Student: The target is nascent polypeptide-associated complex protein.

Its sequence: MIPGRMNSREMRRLMAQMGIKSTEMDDVTKVIFKGKTKDYVIDNAQVTMIEAQGVKTFQVVGTMREVPKEPEEKKEESFPEDDIKLVMEQASVSREKAIEALKASGGEPAQAIMNLMQK

The starting minibinder: GEKKKYKVTVGGFDNGIVVVAFYDEKGKVVMLVEMDLLKKKMRIYEDEEAEKRLKELEEKGEPSFPVYFYLPLTEEELRKQAEKNFEIFKKYLQ

The two are predicted to dock like this:
């Protein structure tokens, strides 16, 4: 045992007396920083929130990767073109809305049309 | 006075020294509030004295359980904050 060393419990108590609160944000698993030119993602992030005098500071630990700002959604073309056209025509919606409805309906045009028309 | 963003750290050393350190935007320590758990004494160091003292402490090892955060303060508010931390240390030692 090293005499004079303050353990983590004692340090947290002292910090609380100074008005400093430390909280582990255990339900946060990913942190995204939205930059002007690109975004930054930390998967499996460990996040600690420090509050002092009404100011919140976040300590984020994890491996960071950079991603482009402009997400392109090429994967939405996984549905047959005929199905997309059918939803567009029957429900009178844009291509984008038709694709969203198909995705939500597991690729079933009839269900997508019914959901879009909601009666 | 203009508010500047100070980085504030709180940490303990193996020799029983606990510090609150204030860094300016250039990363230079400008205020250091120290409590000695073994001798039950406190001190405030400013500017060059704070730099020298912090260097002495860090030469003896890394601080344990370091916590840091940022506060927007004027220079006057910085001094008042250091004085508040000093008084809290004083109460802690009583």
């Amino acid at each position: 045992m090293i005499p004079g060393r303050m353990n983590s419990r004692e340090m947290r108590r002292l910090m609380a007396q100074m008005g400093i609160k430390s909280t582990e944000m255990d339900d946060v698993t990913k942190v995204i920083f939205k930059g002007k030119t690109k975004d930054y993602v930390i998967d499996n992030a460990q996040v600690t929130m420090i509050e002092a005098q009404g100011v919140k500071t976040f300590q984020v630990v994890g491996t960071m990767r950079e991603v482009p700002k402009e997400p392109e959604e090429k994967k939405e073309e996984s549905f047959p073109e005929d199905d997309i056209k059918l939803v567009m025509e029957q429900a009178s919606v844009s291509r984008e809305k038709a694709i969203e409805a198909l995705k939500a309906s597991g690729g079933e045009p009839a269900q997508a049309i019914m959901n879009l028309m909601q009666k | 006075g203009e508010k500047k963003k100070y980085k504030v750290t709180v940490g303990g050393f193996d020799n029983g020294i606990v510090v609150v350190a204030f860094y300016d935007e250039k990363g230079k320590v400008v205020m250091l509030v120290e409590m000695d758990l073994l001798k039950k004494k406190m001190r405030i160091y400013e500017d060059e004295e704070a730099e020298k003292r912090l260097k002495e402490l860090e030469e003896k090892g890394e601080p344990s359980f370091p916590v840091y955060f940022y506060l927007p303060l004027t220079e006057e508010e910085l001094r008042k904050q250091a004085e508040k931390n000093f008084e809290i240390f004083k109460k802690y030692l009583q």

Tutor: Every structure and outcome here is a computed prediction, unconfirmed by experiment.

Student: What happens with L37A and Y68F in the binder?

Tutor: The pair is predicted to be neutral, so the starting design remains the reference. Shortening loop residue Leu37 gives up its contact with target Met6. On strand 5, Tyr68 rests against target Gln59, whereas phenylalanine, lacking the hydroxyl, only grazes that area. These contacts seem dispensable, although new ones elsewhere may compensate.

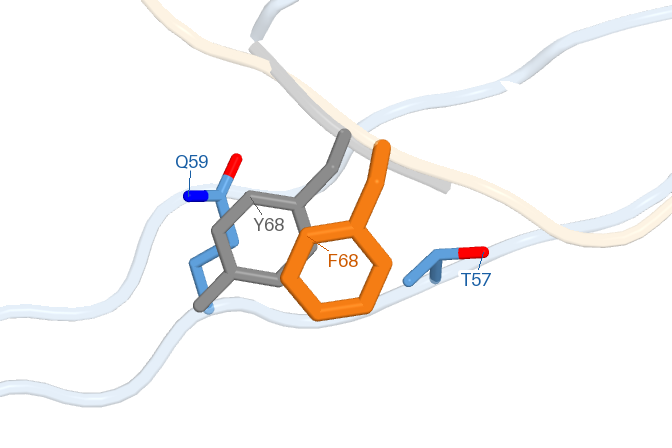
Binder Y68F near target Thr57 and Gln59, with the old side chain gray, the new one orange and target residues blue. Here and below, any dashes link polar atoms that lie close in one sampled model; the text follows the consensus of the predictions, so the two can differ.

Student: What about V20I with L37W?

Tutor: This variant ranks about level with the reference and is not kept. On strand 2, isoleucine meets target Met18 just as valine does. The larger Trp37 keeps target Met6 and also reaches Pro3, but the added hydrophobic surface brings no clear benefit.

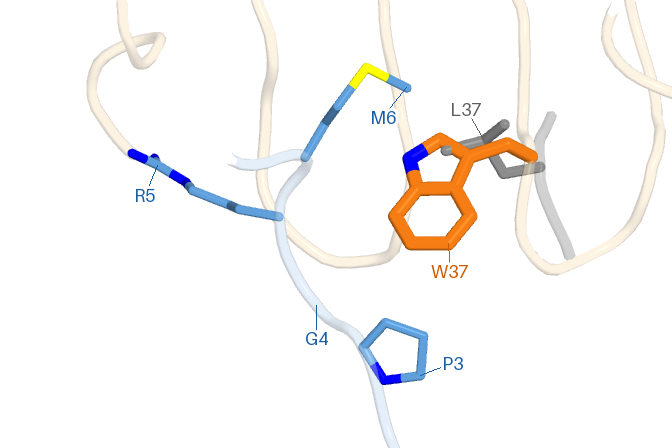
Binder L37W beside target Pro3, Gly4, Arg5 and Met6.

Student: And D14M with Y92A?

Tutor: It underperforms in silico. In the reference, Asp14 on strand 1 forms a salt bridge with target Arg5, and Tyr92 on helix 2 lies against target Met6 and Leu14. Losing the charge or the ring could be responsible, but the variant cannot be placed reliably, so its contacts are unknown.

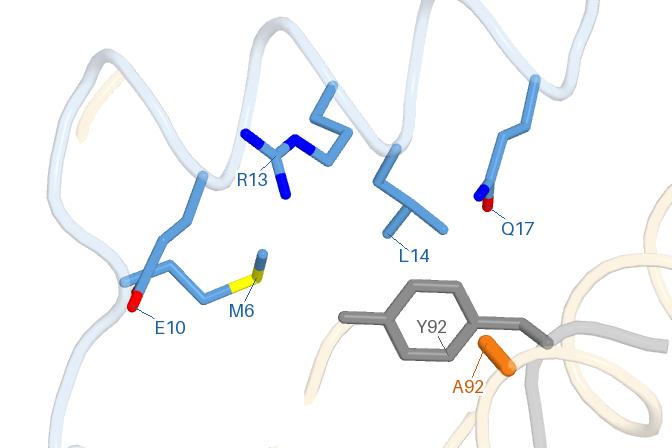
Binder Y92A with target Met6, Glu10, Arg13, Leu14 and Gln17.

Student: How do F65L and F89R fare?

Tutor: They are predicted to destabilize the complex severely. Binder loop residue Phe65 normally covers target Ser8 and Met11, while Phe89 on helix 2 meets target Leu14. No dependable arrangement emerges for the variant. A charge beside leucine is plausibly costly, though losing the ring at position 65 may also matter.

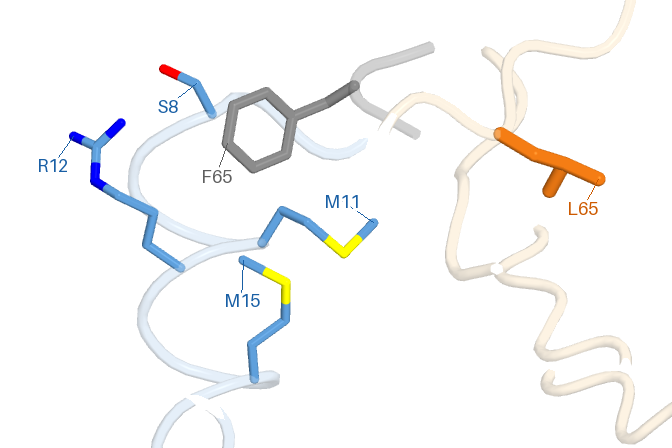
Binder F65L, overlaid on the reference pose, near target Ser8, Met11, Arg12 and Met15.

Student: What do V10M and S64D do?

Tutor: The variant ranks worse. Val10 on strand 1 fits against target Met15 and Met18, and loop residue Ser64 only skims target Arg5. Methionine might crowd a space suited to valine, but the new geometry is too uncertain to blame either substitution.

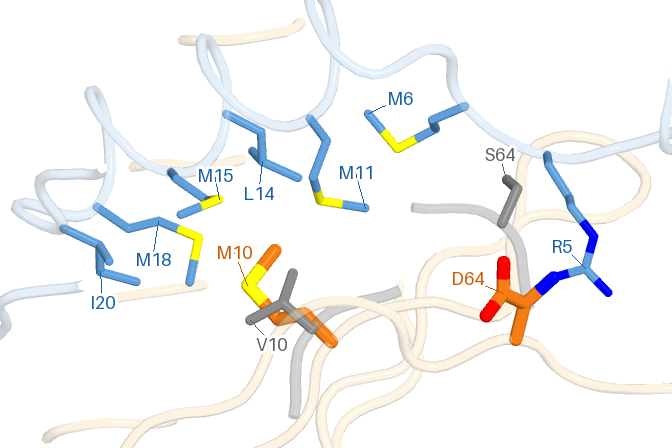
Binder V10M and S64D among target residues including Arg5, Met15 and Met18.

Student: Suppose helix 2 takes N85Y and F89S.

Tutor: The effect is predicted to be neutral, and the reference stays. Binder Asn85 hardly reaches target Met18, whereas Tyr85 settles against Met18 and Ile20. Meanwhile, the small Ser89 loses phenylalanine's contact with target Leu14. A gain and a loss may be cancelling.

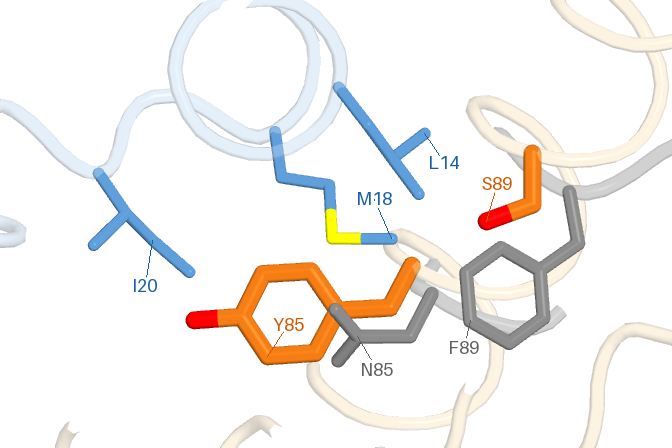
Binder N85Y and F89S with target Leu14, Met18 and Ile20.

Student: And V18F together with N85Q?

Tutor: That pair is predicted to be deleterious. Val18 on strand 2 sits against target Met11, and a ring may be too bulky there. Glutamine lengthens the binder's polar side chain near target Met18. Without a trustworthy model of this complex, the cause remains open.

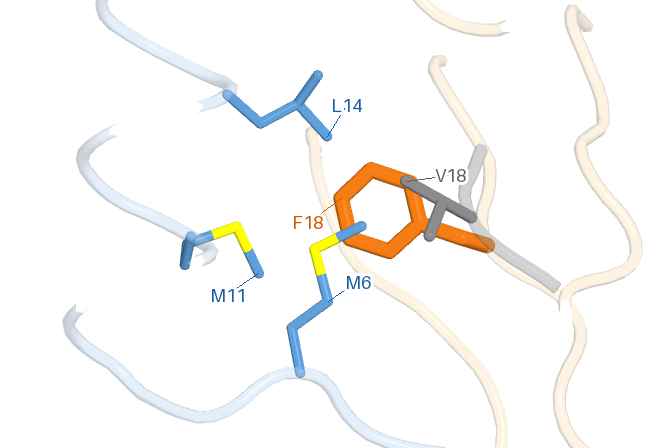
Binder V18F near target Met6, Met11 and Leu14.

Student: What comes of G12Q and L38T?

Tutor: This variant outperforms the reference in silico and replaces it. Gly12 on strand 1 has no side chain and scarcely meets target Met11. Gln12 extends to target Arg5, Met6 and Met11, and hydrogen-bonds to the Met6 backbone. In the binder loop, Thr38 makes less contact with target Gly4 than leucine does. Filling the space at position 12 is a plausible explanation, though neither substitution is isolated.

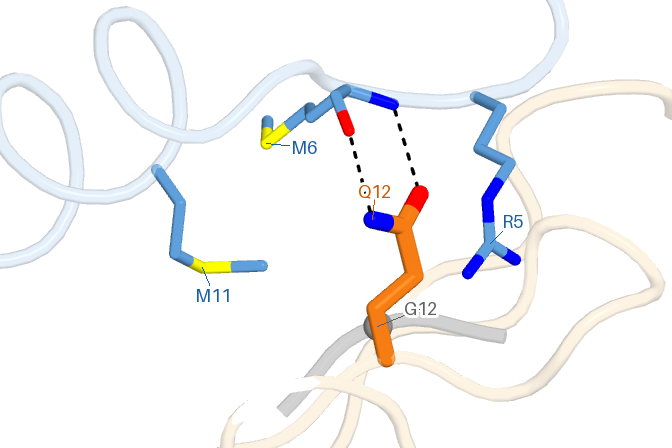
Binder G12Q with target Arg5, Met6 and Met11.

Student: On that background, what about V20Y and Y92V?

Tutor: They are predicted to destabilize the complex. Binder Tyr20 retains target Met18 and adds Ile20, but Val92 only brushes target Met6 and Leu14, which the tyrosine ring covers. Both variants that shrink position 92 fall behind, suggesting that its reach matters, although each carries another substitution.

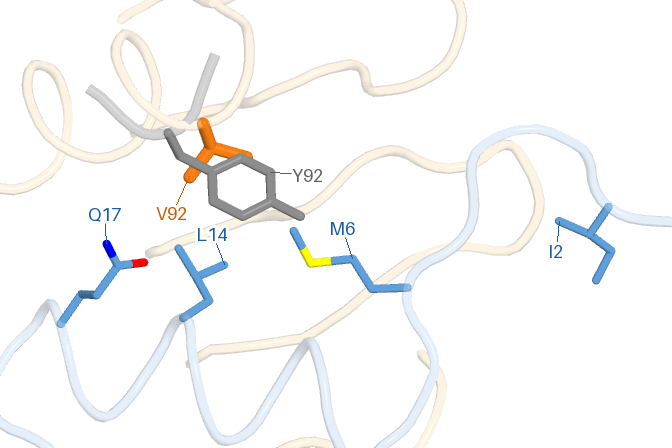
Binder Y92V near target Ile2, Met6, Leu14 and Gln17.

Student: How does V18E with L93M compare?

Tutor: It ranks far worse. Binder Val18 contacts target Met11, while Leu93 has only a glancing contact with target Ile2. The variant has no reliable placement, but I suspect Glu18, since burying a carboxylate against methionine strips away its water without supplying a partner charge.

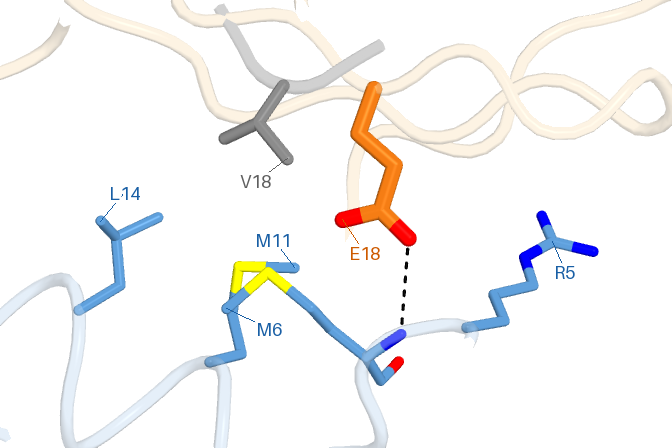
Binder V18E with target Arg5, Met6, Met11 and Leu14.

Student: And L37M with Y70D?

Tutor: The variant underperforms in silico. Binder Met37 keeps leucine's contacts with target Gly4 and Met6 but loses Arg5. Position 70 on strand 5 lightly touches target Val55 and Thr57 both before and after. These small differences do not clearly explain the result.

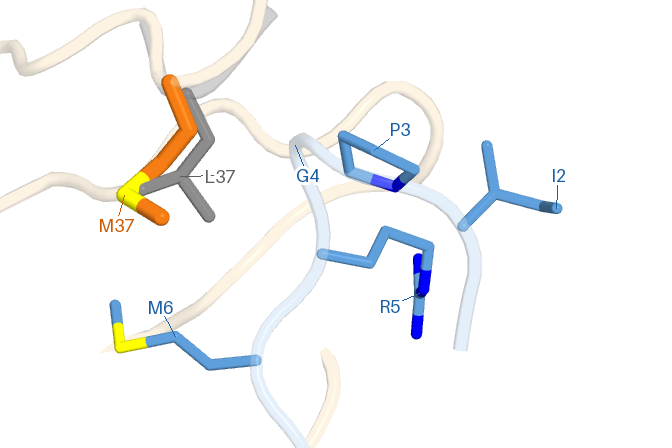
Binder L37M beside the target stretch from Ile2 to Met6.

Student: What if the binder takes Q12V and L37V?

Tutor: The ranking is essentially unchanged, so Gln12 and Leu37 stay. Val12 still meets target Met6 and Met11 but cannot make glutamine's hydrogen bond. Val37 withdraws from target Gly4, Arg5 and Met6. Occupying position 12 may therefore matter more than the hydrogen bond itself.

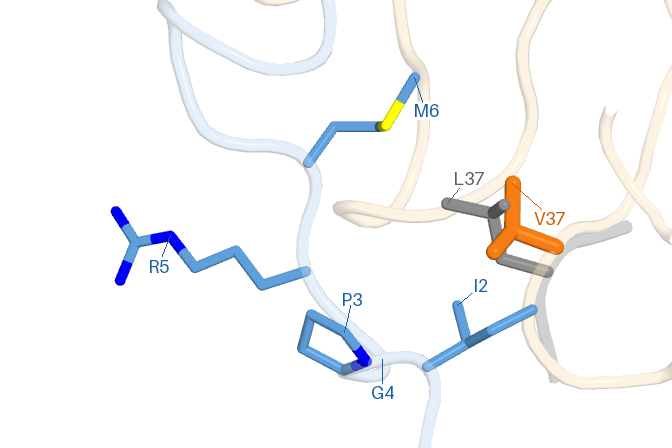
Binder L37V with target Ile2, Pro3, Gly4, Arg5 and Met6.

Student: What is the effect of M35Q and I88L?

Tutor: They are predicted to be strongly deleterious. Met35 on strand 3 lies just within reach of target Met6 and Leu14, and Ile88 on helix 2 presses against target Gln17 and Met18. The variant's arrangement is unresolved. Added polarity at 35 or altered branching at 88 could disturb the interface or the binder's own fold.

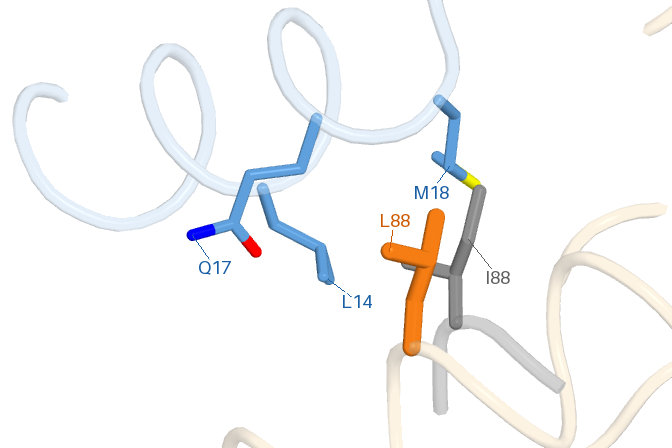
Binder I88L near target Leu14, Gln17 and Met18.

Student: How about F13E and Q81T?

Tutor: This variant ranks worse. Position 13 on strand 1 keeps its backbone hydrogen bond to target Arg5, but on helix 2 the shorter Thr81 loses glutamine's hydrogen bond to target Gln53. The binder's Asp14 salt bridge also disappears, as does packing by Val18 and Val20, so the cost may be spread out.

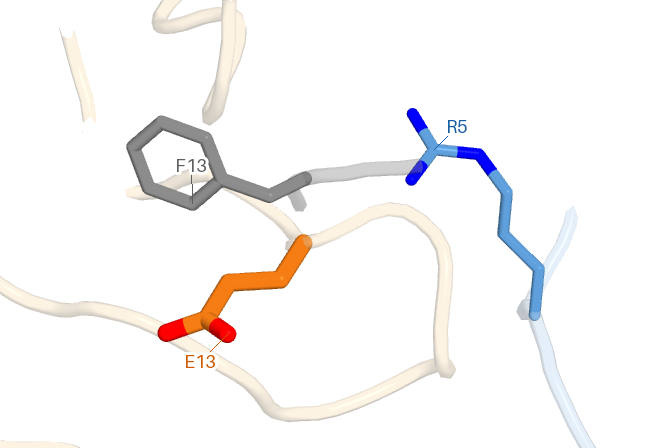
Binder F13E beside target Arg5.

Student: And Q81L with N85Y?

Tutor: Together they are predicted to stabilize the complex, and both enter the reference. Binder Leu81 trades the hydrogen bond to target Gln53 for packing against it. Tyr85 offers target Met18 an aromatic face in place of an amide, a pairing that generally suits methionine. The backbone of binder Tyr70 also gains a hydrogen bond to target Thr57. The credit belongs to the pair.

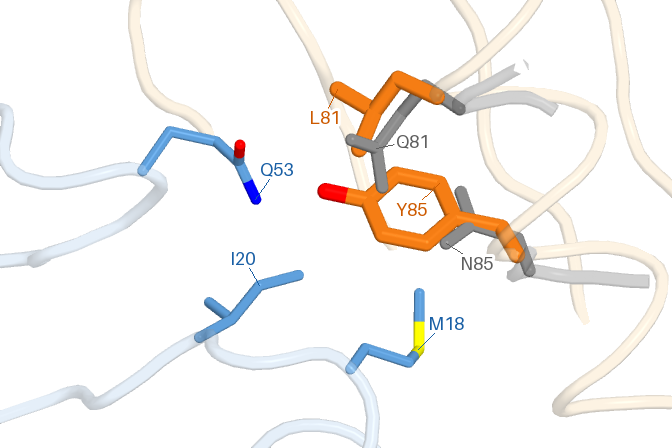
Binder N85Y and Q81L with target Met18, Ile20 and Gln53.

Student: What follows from N15H and Y70A?

Tutor: They are predicted to be neutral and are not carried forward. Binder loop residue Asn15 has no persistent contact, and histidine merely grazes target Gly4. Ala70 preserves the hydrogen bond to target Thr57. Because that bond uses the binder's backbone, the ring appears unnecessary.

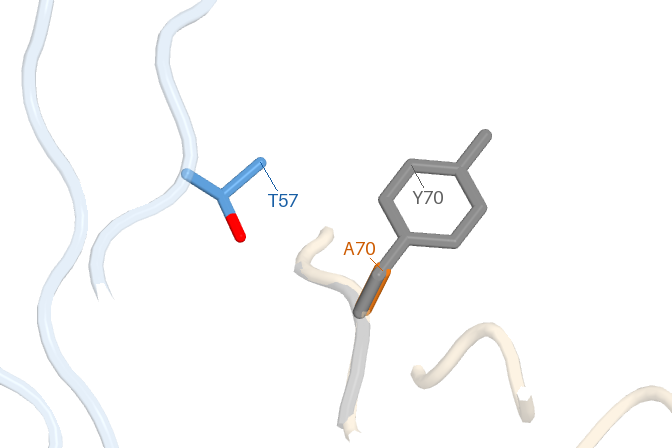
Binder Y70A next to target Thr57.

Student: What about L71M and L81W?

Tutor: The pair underperforms in silico. Leu71 on strand 5 nestles among target Ala52, Gln53 and Val55, whereas methionine retains only Gln53. Binder Trp81 meets that same glutamine, as leucine does. Binder Phe69 and Tyr70 lose their packing and hydrogen bond, respectively, with target Thr57, suggesting that the new shapes unsettle the strand.

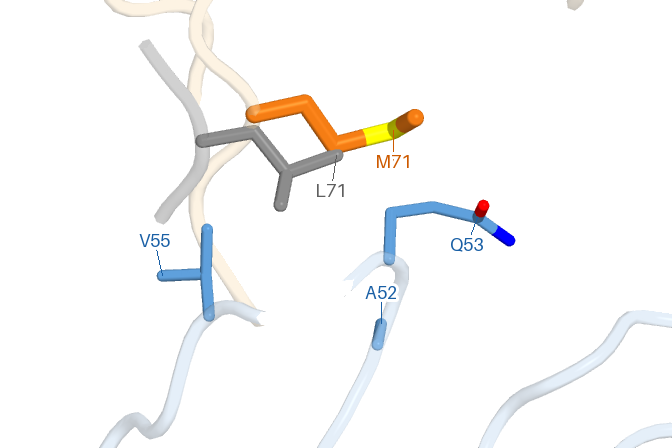
Binder L71M with target Ala52, Gln53 and Val55.

Student: And S64E with Y68T?

Tutor: This variant ranks better and becomes the reference. In the binder loop, Glu64 turns serine's hydrogen bond with target Arg5 into a salt bridge, while binder Asp14 loses its own bridge to that arginine. Thr68 stays lightly in touch with target Ile50 and Thr57 and leaves Gln59. Glutamate may be a better-placed partner for the arginine, though trimming position 68 could contribute.

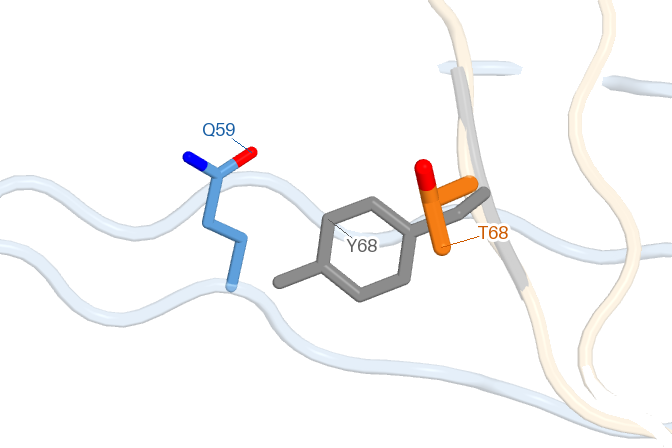
Binder Y68T near target Gln59.

Student: Which design is best overall?

Tutor: That one, which carries G12Q, L38T, S64E, Y68T, Q81L and N85Y. It ranks far better than the start, and its interface is predicted with confidence.

Its sequence: GEKKKYKVTVGQFDNGIVVVAFYDEKGKVVMLVEMDLTKKKMRIYEDEEAEKRLKELEEKGEPEFPVTFYLPLTEEELRKLAEKYFEIFKKYLQ

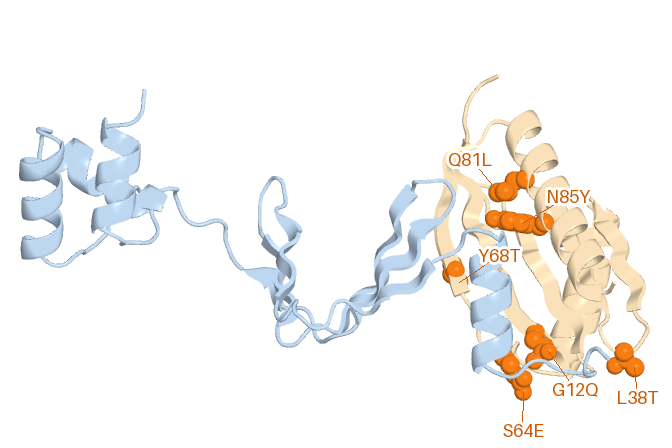
The whole final complex, with the target pale blue, the binder pale orange and side chains that differ from the start as orange spheres.

Student: So what does this target want from a binder?

Tutor: The predictions favor a fitted hydrophobic surface against the target's methionine-rich helix. Compact binder Val10 and Val18 meet target Met15 and Met11, respectively, and binder Phe65 also covers Met11. Binder Tyr85, Ile88, Phe89 and Tyr92 gather around target Leu14 and Met18. Along strand 5, hydrophobic Val67, Phe69 and Leu71 cover the target patch around Ile50, Ala52 and Val55, with binder Leu81 against target Gln53 nearby.

They also favor an acidic partner for target Arg5, here binder Glu64, and a side chain such as glutamine or valine at position 12, near target Met6. Binder position 70 supplies a backbone hydrogen bond to target Thr57, while positions 37 and 68 tolerate several side chains.

Since the substitutions come in pairs, the warnings are inferences. The predictions argue most against charge at binder positions 18 and 89 and against changing Met35 and Ile88 together. They also favor keeping 10 and 18 compact, leucine at 71, and aromatic rings at 65 and 92.